Design review of a minibinder against a DUF1905 protein

The target is a bacterial DUF1905 domain-containing protein, or possibly a single domain of one. Its binding site spans several strands and their adjoining loops, with an aromatic patch bordered by charged, mostly basic side chains.

Target sequence: MTAFEFEAPVWKWSGGGATSWHFITLPFDVTDEIDELCSESKRGFGSVRVKATIGSTSFTTSVFPSNEQKSFILPVKATVRKAEGLADGTKCGVHLAILDLS

The starting design is a helical minibinder of 75 residues: QLLEYILSEEFKKVAIDFYKKFAKNYEGSNKRESVRDVIIIIIEEISDKLGEEVEKIIEENPKEFEKLADEIINQ

Predicted starting complex, target first:
């Protein structure tokens, strides 16, 4: 299982709906490694399935490219944010395991 | 019901915004496959346990999915 560990802040995106999204931008070196490892296995619009762990909470989602961030971004849903005390600007440690390898 | 939700106007507005922001201009992708993944990501935002269920619902309802996807793509 290929996995990465890094620290990064959570940031909020309000996309015109009632619900705000929250993301973590992957460090560029992590994104570069994922791009190299998953060059032939990316889905739809470049997304890669992952299992993320923040604190004691694990969840499955996808990372996908953001033109503005110039990197993969990781969605961090409300249940995870509530469990781990994450808000806009909160810096947290992330363990990220890549699921779309083979 | 999850199928009724993903076909709703509420869901469609969220999906259109997400698709336009992150998926619309990704070069080299099948646009309907991109929408499929947009739907899965949005549903996983609610609950990661629903990701497999929504994949199954899309597979079981291809005509409804194609109509929804085309509506999202053509915004």
């Amino acid at each position: 299982m290929t996995a990465f560990e890094f620290e990064a802040p959570v940031w909020k995106w309000s996309g015109g709906g009632a619900t705000s999204w929250h993301f973590i931008t992957l460090p560029f070196d992590v994104t570069d490694e994922i791009d190299e490892l998953c060059s032939e296995s990316k889905r739809g619009f470049g997304s890669v399935r992952v299992k993320a762990t923040i604190g004691s909470t694990s969840f499955t989602t996808s990372v996908f490219p953001s033109n503005e961030q110039k990197s993969f971004i990781l969605p961090v849903k409300a249940t995870v944010r509530k469990a781990e005390g994450l808000a806009d600007g909160t810096k947290c440690g992330v363990h990220l395991a890549i699921l779309d390898l083979s | 019901q999850l199928l009724e939700y993903i076909l709703s106007e509420e869901f469609k507005k969220v999906a259109i915004d997400f698709y336009k922001k992150f998926a619309k201009n990704y070069e080299g992708s099948n646009k309907r496959e991109s929408v499929r993944d947009v739907i899965i990501i949005i549903i996983e935002e609610i609950s990661d346990k629903l990701g497999e269920e929504v994949e199954k619902i899309i597979e079981e309802n291809p005509k409804e999915f194609e109509k929804l996807a085309d509506e999202i793509i053509n915004q």

The binder meets the site mainly through its second and third helices. Its F18, F22, A23, Y26, V38, I41 and I42 cover a patch that includes target W13, W21, F45 and F64. Around the edge, binder K21, E44, D48 and E55 form salt bridges with target E68, R49, K77 and R43, respectively.

All structures here are computed, and each change in binding is a prediction model's assessment of the interface, not a measurement. Every variant is made from the baseline, the best design up to that point.

The first variant combines S to D at position 47 with Q to N at position 75, and predicted binding is essentially unchanged. Both are loop positions in the binder. Residue 47 only grazes target K77 in either form, and residue 75 has no lasting contact. Binder D17 gains a hydrogen bond to the backbone of target G17, while binder E55 loses its salt bridge. Neither mutation is kept.

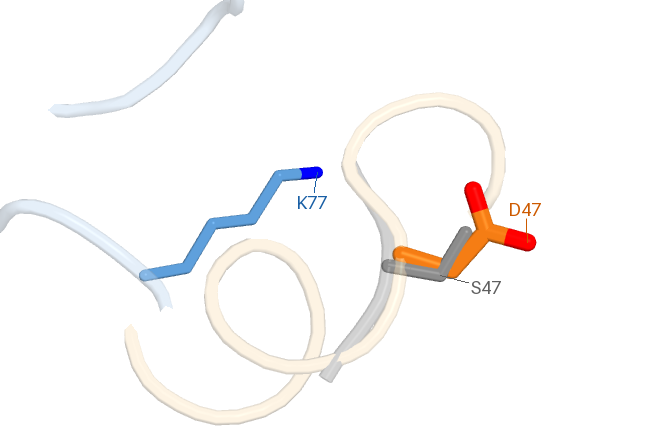
S to D at position 47 near target K77, with the old side chain in gray, the new one in orange and target residues in blue. These views use one predicted model apiece and draw its polar contacts as dashes; a bond that most other predictions lack is treated as absent in the text.

F to L at position 18, in the second helix, performs about as well as the baseline in silico. The phenylalanine touches target W21, F45 and F64, whereas leucine retains only W21. The binder shifts, bringing its D37 to target S62 and F64 and its K21 to target W11, which may offset the lost contacts. The baseline keeps F18.

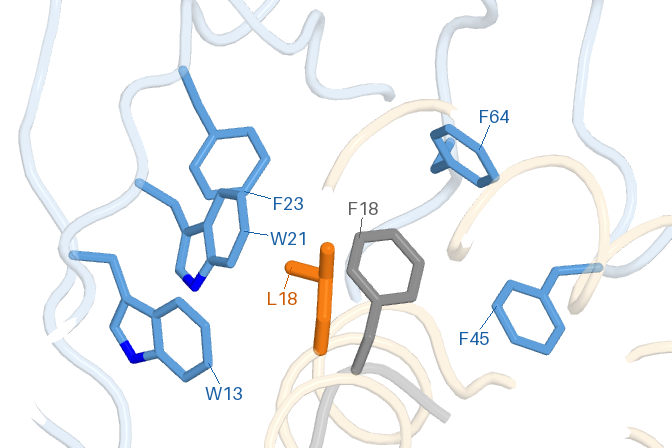
F to L at position 18, among target W13, W21, F23, F45 and F64.

D to E at position 37, in the third helix, is predicted to improve binding. Aspartate rests against target F45 and hydrogen-bonds to the backbone of target G44. Glutamate keeps the F45 contact, reaches target R43 and S47, and hydrogen-bonds to that serine. The extra methylene probably lets the acid extend further along this loop, toward the positive arginine. E37 enters the baseline.

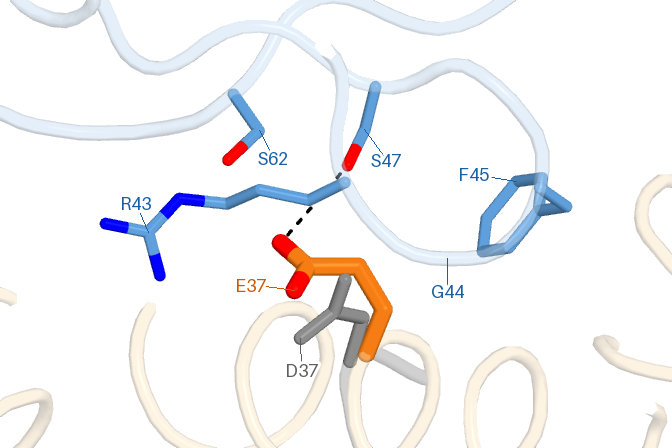
D to E at position 37, with target R43, G44, F45 and S47.

Together, V to E at position 14 and E to Q at position 45 give a predicted gain. Where valine only brushes target T19, glutamate hydrogen-bonds to both T19 and W21 of the target. Residue 45 lies against target W21 and K77 before and after. The new bonds are a plausible cause, although the pairing leaves the credit undecided. Both mutations are carried forward, despite the loss of the binder's E55 salt bridge and the hydrogen bond from its E37 to target S47.

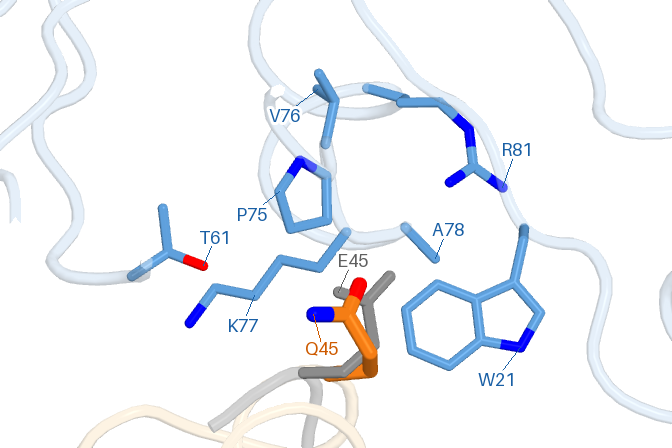
E to Q at position 45, with target W21, P75, V76, K77 and R81.

With A to W at position 23, the modelled interface deteriorates sharply. This second-helix residue contacts target F45 either way, and the much larger indole finds no additional partner. Crowding is a reasonable guess, but the contacts alone do not explain the loss. Alanine stays.

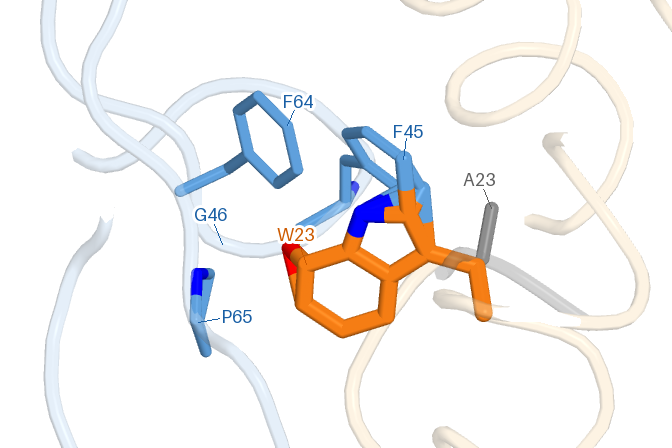
A to W at position 23, beside target F45, G46, F64 and P65.

A variant carrying F to M at position 18 and E to N at position 37 underperforms in silico. Methionine keeps target W21 but exchanges F45 and F64 for W13. The shorter, neutral asparagine retains target F45 and no longer reaches R43 or G44. Either mutation could loosen the hold on that loop, and neither is adopted.

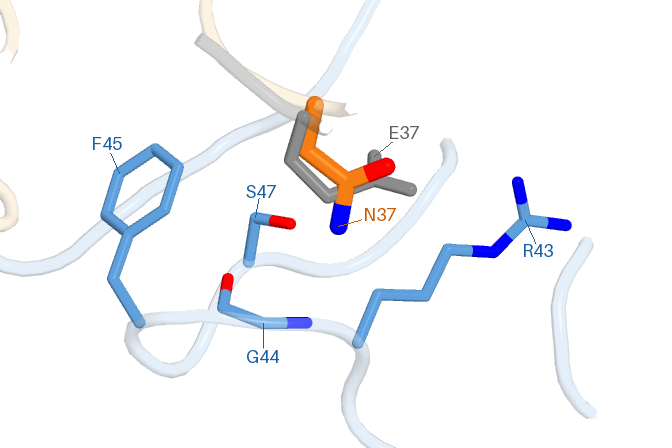
E to N at position 37, alongside target R43, G44, F45 and S47.

The variant with A to G at position 23 is predicted to bind more weakly. Without the methyl group, the contact with target F45 nearly disappears, and glycine also tends to destabilize helices. Alanine is retained, its small side chain apparently doing useful work.

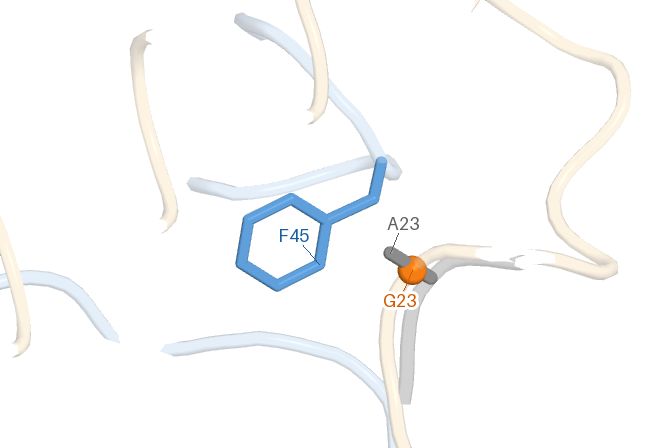
A to G at position 23, next to target F45.

V to F at position 38, in the third helix, brings a large predicted loss. Valine sits against target F45, while phenylalanine meets target W21 instead and the binder moves. Binder E14 loses both hydrogen bonds, and binder F18 separates from target F45. The ring seems too bulky to fit without displacing the surrounding interface, so V38 remains.

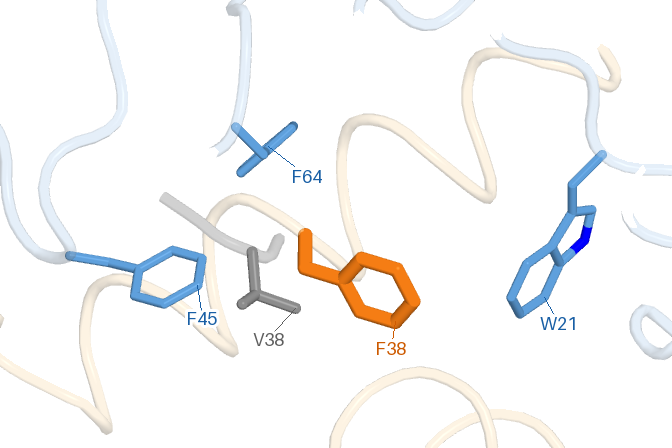
V to F at position 38, with target W21, F45 and F64.

F to M at position 22, in the second helix, is predicted to impair binding severely. The phenylalanine nestles among target W13, F23, F64 and I73. Methionine gives up the target's F23 and I73 and picks up its F45. Neighbouring contacts rearrange, and the salt bridge from binder K21 to target E68 breaks. A flexible chain probably cannot fill this hydrophobic recess as a flat ring does, and the mutation is dropped.

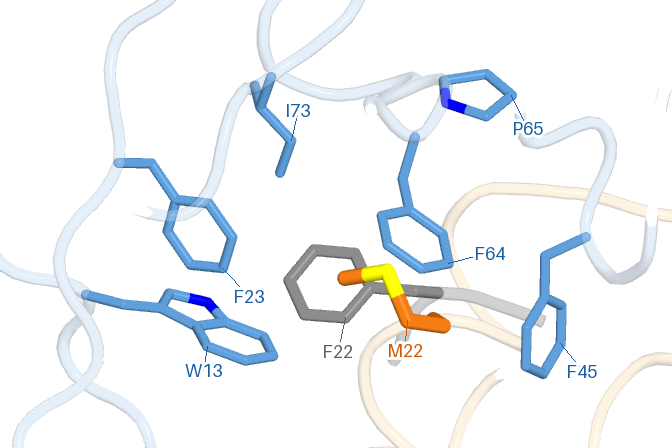
F to M at position 22, among target W13, F23, F45, F64 and I73.

A to L at position 23 underperforms the baseline in silico. Leucine still touches target F45, but binder F18 loses that contact, and binder Y26 trades its contact with target G46 for a hydrogen bond to the backbone of target G44. Taken with tryptophan and glycine, this suggests a space that suits a methyl group and little more. A23 is kept.

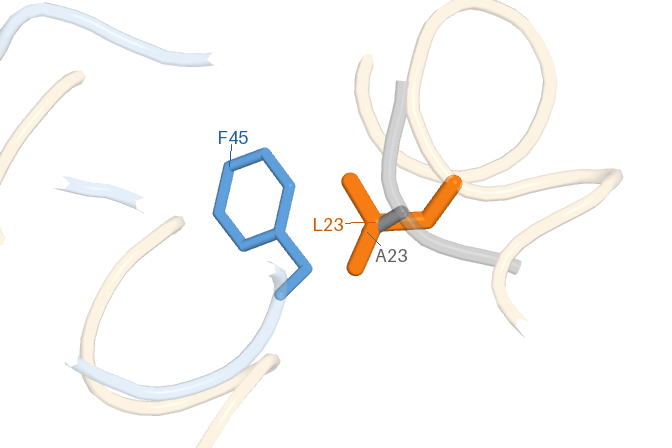
A to L at position 23, beside target F45.

Pairing F to V at position 18 with E to L at position 37 produces a large predicted loss. Valine reaches only target W21, and leucine leaves target R43, G44 and F45 for F64. Binder I41 also loses target F45 and S62, although binder Y19 and F22 now meet that phenylalanine. Less bulk at one position and no charge at the other may both matter, but their effects cannot be separated. The baseline stands.

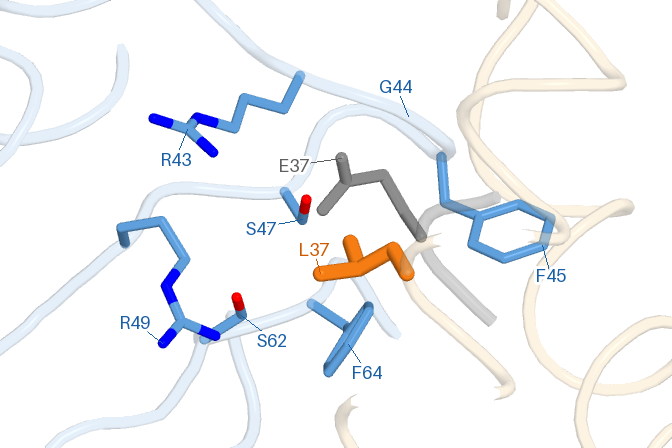
E to L at position 37, with target R43, G44, F45, S62 and F64.

With Q to Y at position 45, in the third helix, the modelled interface improves. Glutamine contacts target W21 and K77. Tyrosine keeps those, extends to target T19, S20, P75 and V76, and hydrogen-bonds to target R81 and the backbone of S20, H22 and V76. A rigid ring with a polar tip appears well suited to this backbone-lined part of the site. Target K77 also exchanges its salt bridge with binder D48 for hydrogen bonds to the backbone of binder E44 and S47. Y45 joins the baseline.

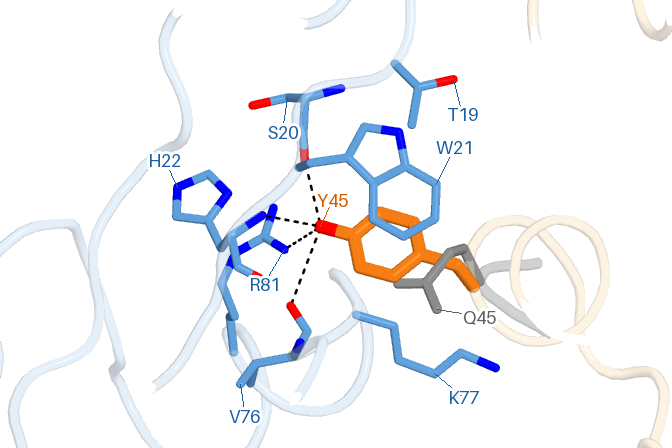
Q to Y at position 45, among target T19, S20, W21, H22, V76, K77 and R81.

F to Y at position 18 is predicted to impair binding. The ring stays against target W21 and F64 but loses target F45, and its hydroxyl gains no hydrogen bond to the target. An unsatisfied polar group among aromatic side chains may be the cost. The mutation is not kept.

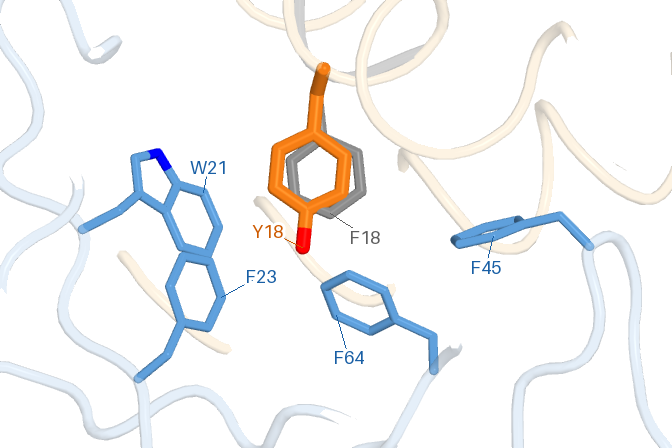
F to Y at position 18, with target W21, F23, F45 and F64.

F to L at position 18, now on the baseline containing E14, E37 and Y45, makes little difference to predicted binding. Leucine keeps target W21 and exchanges F45 and F64 for W13, while binder F22 adds target S66. Losing the F45 contact is therefore unlikely to explain the tyrosine result alone, and a sizeable nonpolar side chain may be enough here. F18 stays in place.

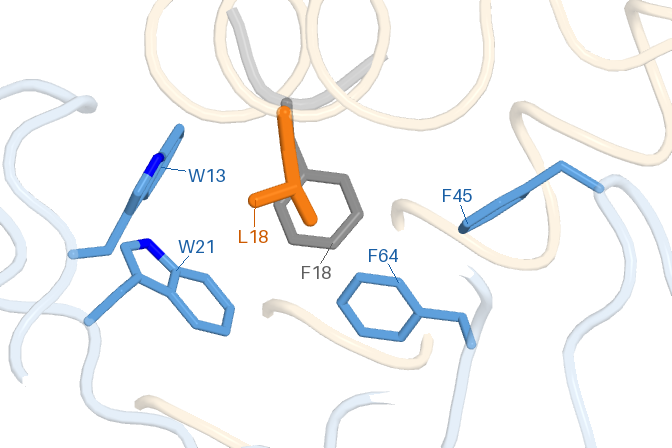
F to L at position 18, beside target W13, W21, F45 and F64.

Combining N to D at position 25 with Y to N at position 45 gives a predicted loss. Binder residue 25 lies in a loop and has no persistent target contact in either form. Asparagine at 45 touches only target W21 and K77 and makes none of the tyrosine's hydrogen bonds, although binder D48 regains its salt bridge. The contacts point to position 45, but an effect of the added charge at 25 cannot be excluded. Both mutations are discarded.

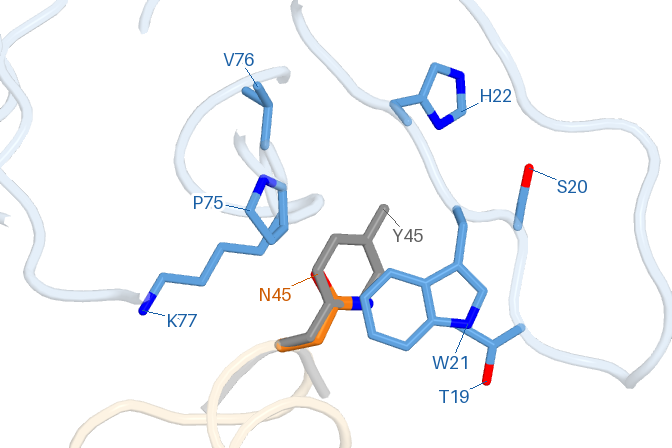
Y to N at position 45, with target T19, S20, W21, H22, V76 and K77.

E to Q at position 14, in the second helix, comes out roughly level with the baseline in silico. Glutamine preserves the hydrogen bond to target T19 but not the one to target W21, and binder F18 loses touch with target F45. Neither the negative charge nor the bond to W21 seems essential in this background. E14 is retained.

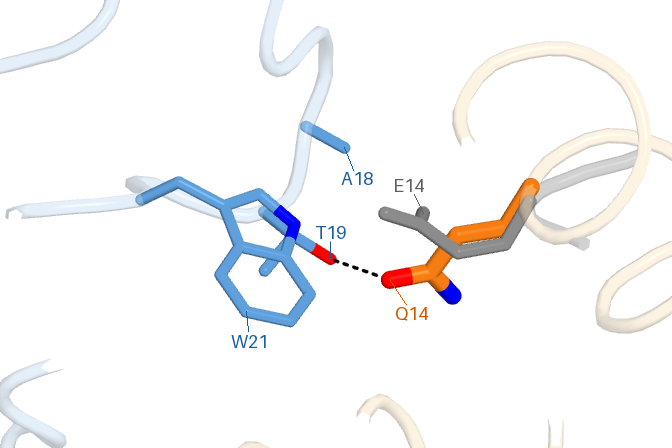
E to Q at position 14, near target A18, T19 and W21.

The variant with I to F at position 41 is predicted to bind much more weakly. From the third helix, isoleucine meets target W21, F45, S62 and F64. Phenylalanine keeps the aromatic partners but swaps target S62 for P75. Binder Y26 loses target P65, and the hydrogen bond from binder S34 moves from the backbone of target F45 to G44. The larger ring probably disturbs a close fit at the centre of the site, and isoleucine stays.

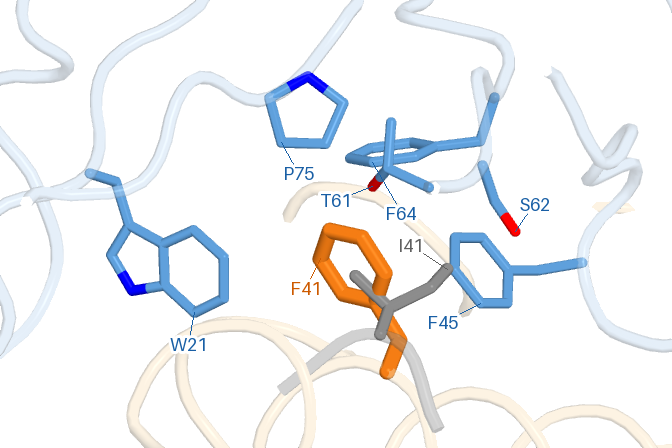
I to F at position 41, among target W21, F45, S62, F64 and P75.

The best design overall is the baseline established by Q to Y at position 45, and it is predicted to bind much more tightly than the starting design, with a confidently modelled interface. Its net mutations are V to E at position 14, D to E at position 37 and E to Y at position 45.

Final sequence: QLLEYILSEEFKKEAIDFYKKFAKNYEGSNKRESVREVIIIIIEYISDKLGEEVEKIIEENPKEFEKLADEIINQ

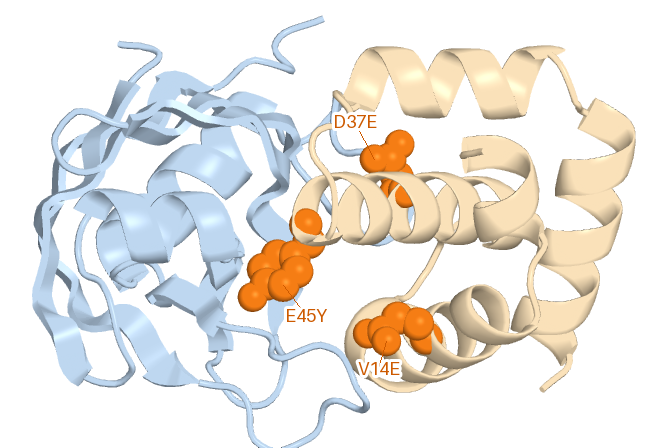
The whole final complex, with the target in pale blue, the binder in pale orange and the side chains that differ from the start as orange spheres.

The predictions favor a binder with a closely fitted hydrophobic face over target W21, F45 and F64. On the binder, that means phenylalanine at 22, alanine at 23, and branched aliphatic side chains at 38 and 41, here valine and isoleucine. Position 18 accepts either phenylalanine or leucine. At the margins, they favor side chains with reach and a polar end: glutamate at 37 toward target R43, and tyrosine at 45 toward target R81 and the nearby backbone. Glutamate and glutamine serve about equally at 14, each bonding to target T19.

The clearest things to avoid, by the same predictions, are aromatic bulk at binder positions 23, 38 and 41, and methionine in place of the ring at 22. Glycine or leucine at 23 and tyrosine at 18 carry smaller predicted losses. Replacing binder E37 with asparagine or leucine, or Y45 with asparagine, also looks unfavorable, though that evidence comes only from paired mutations.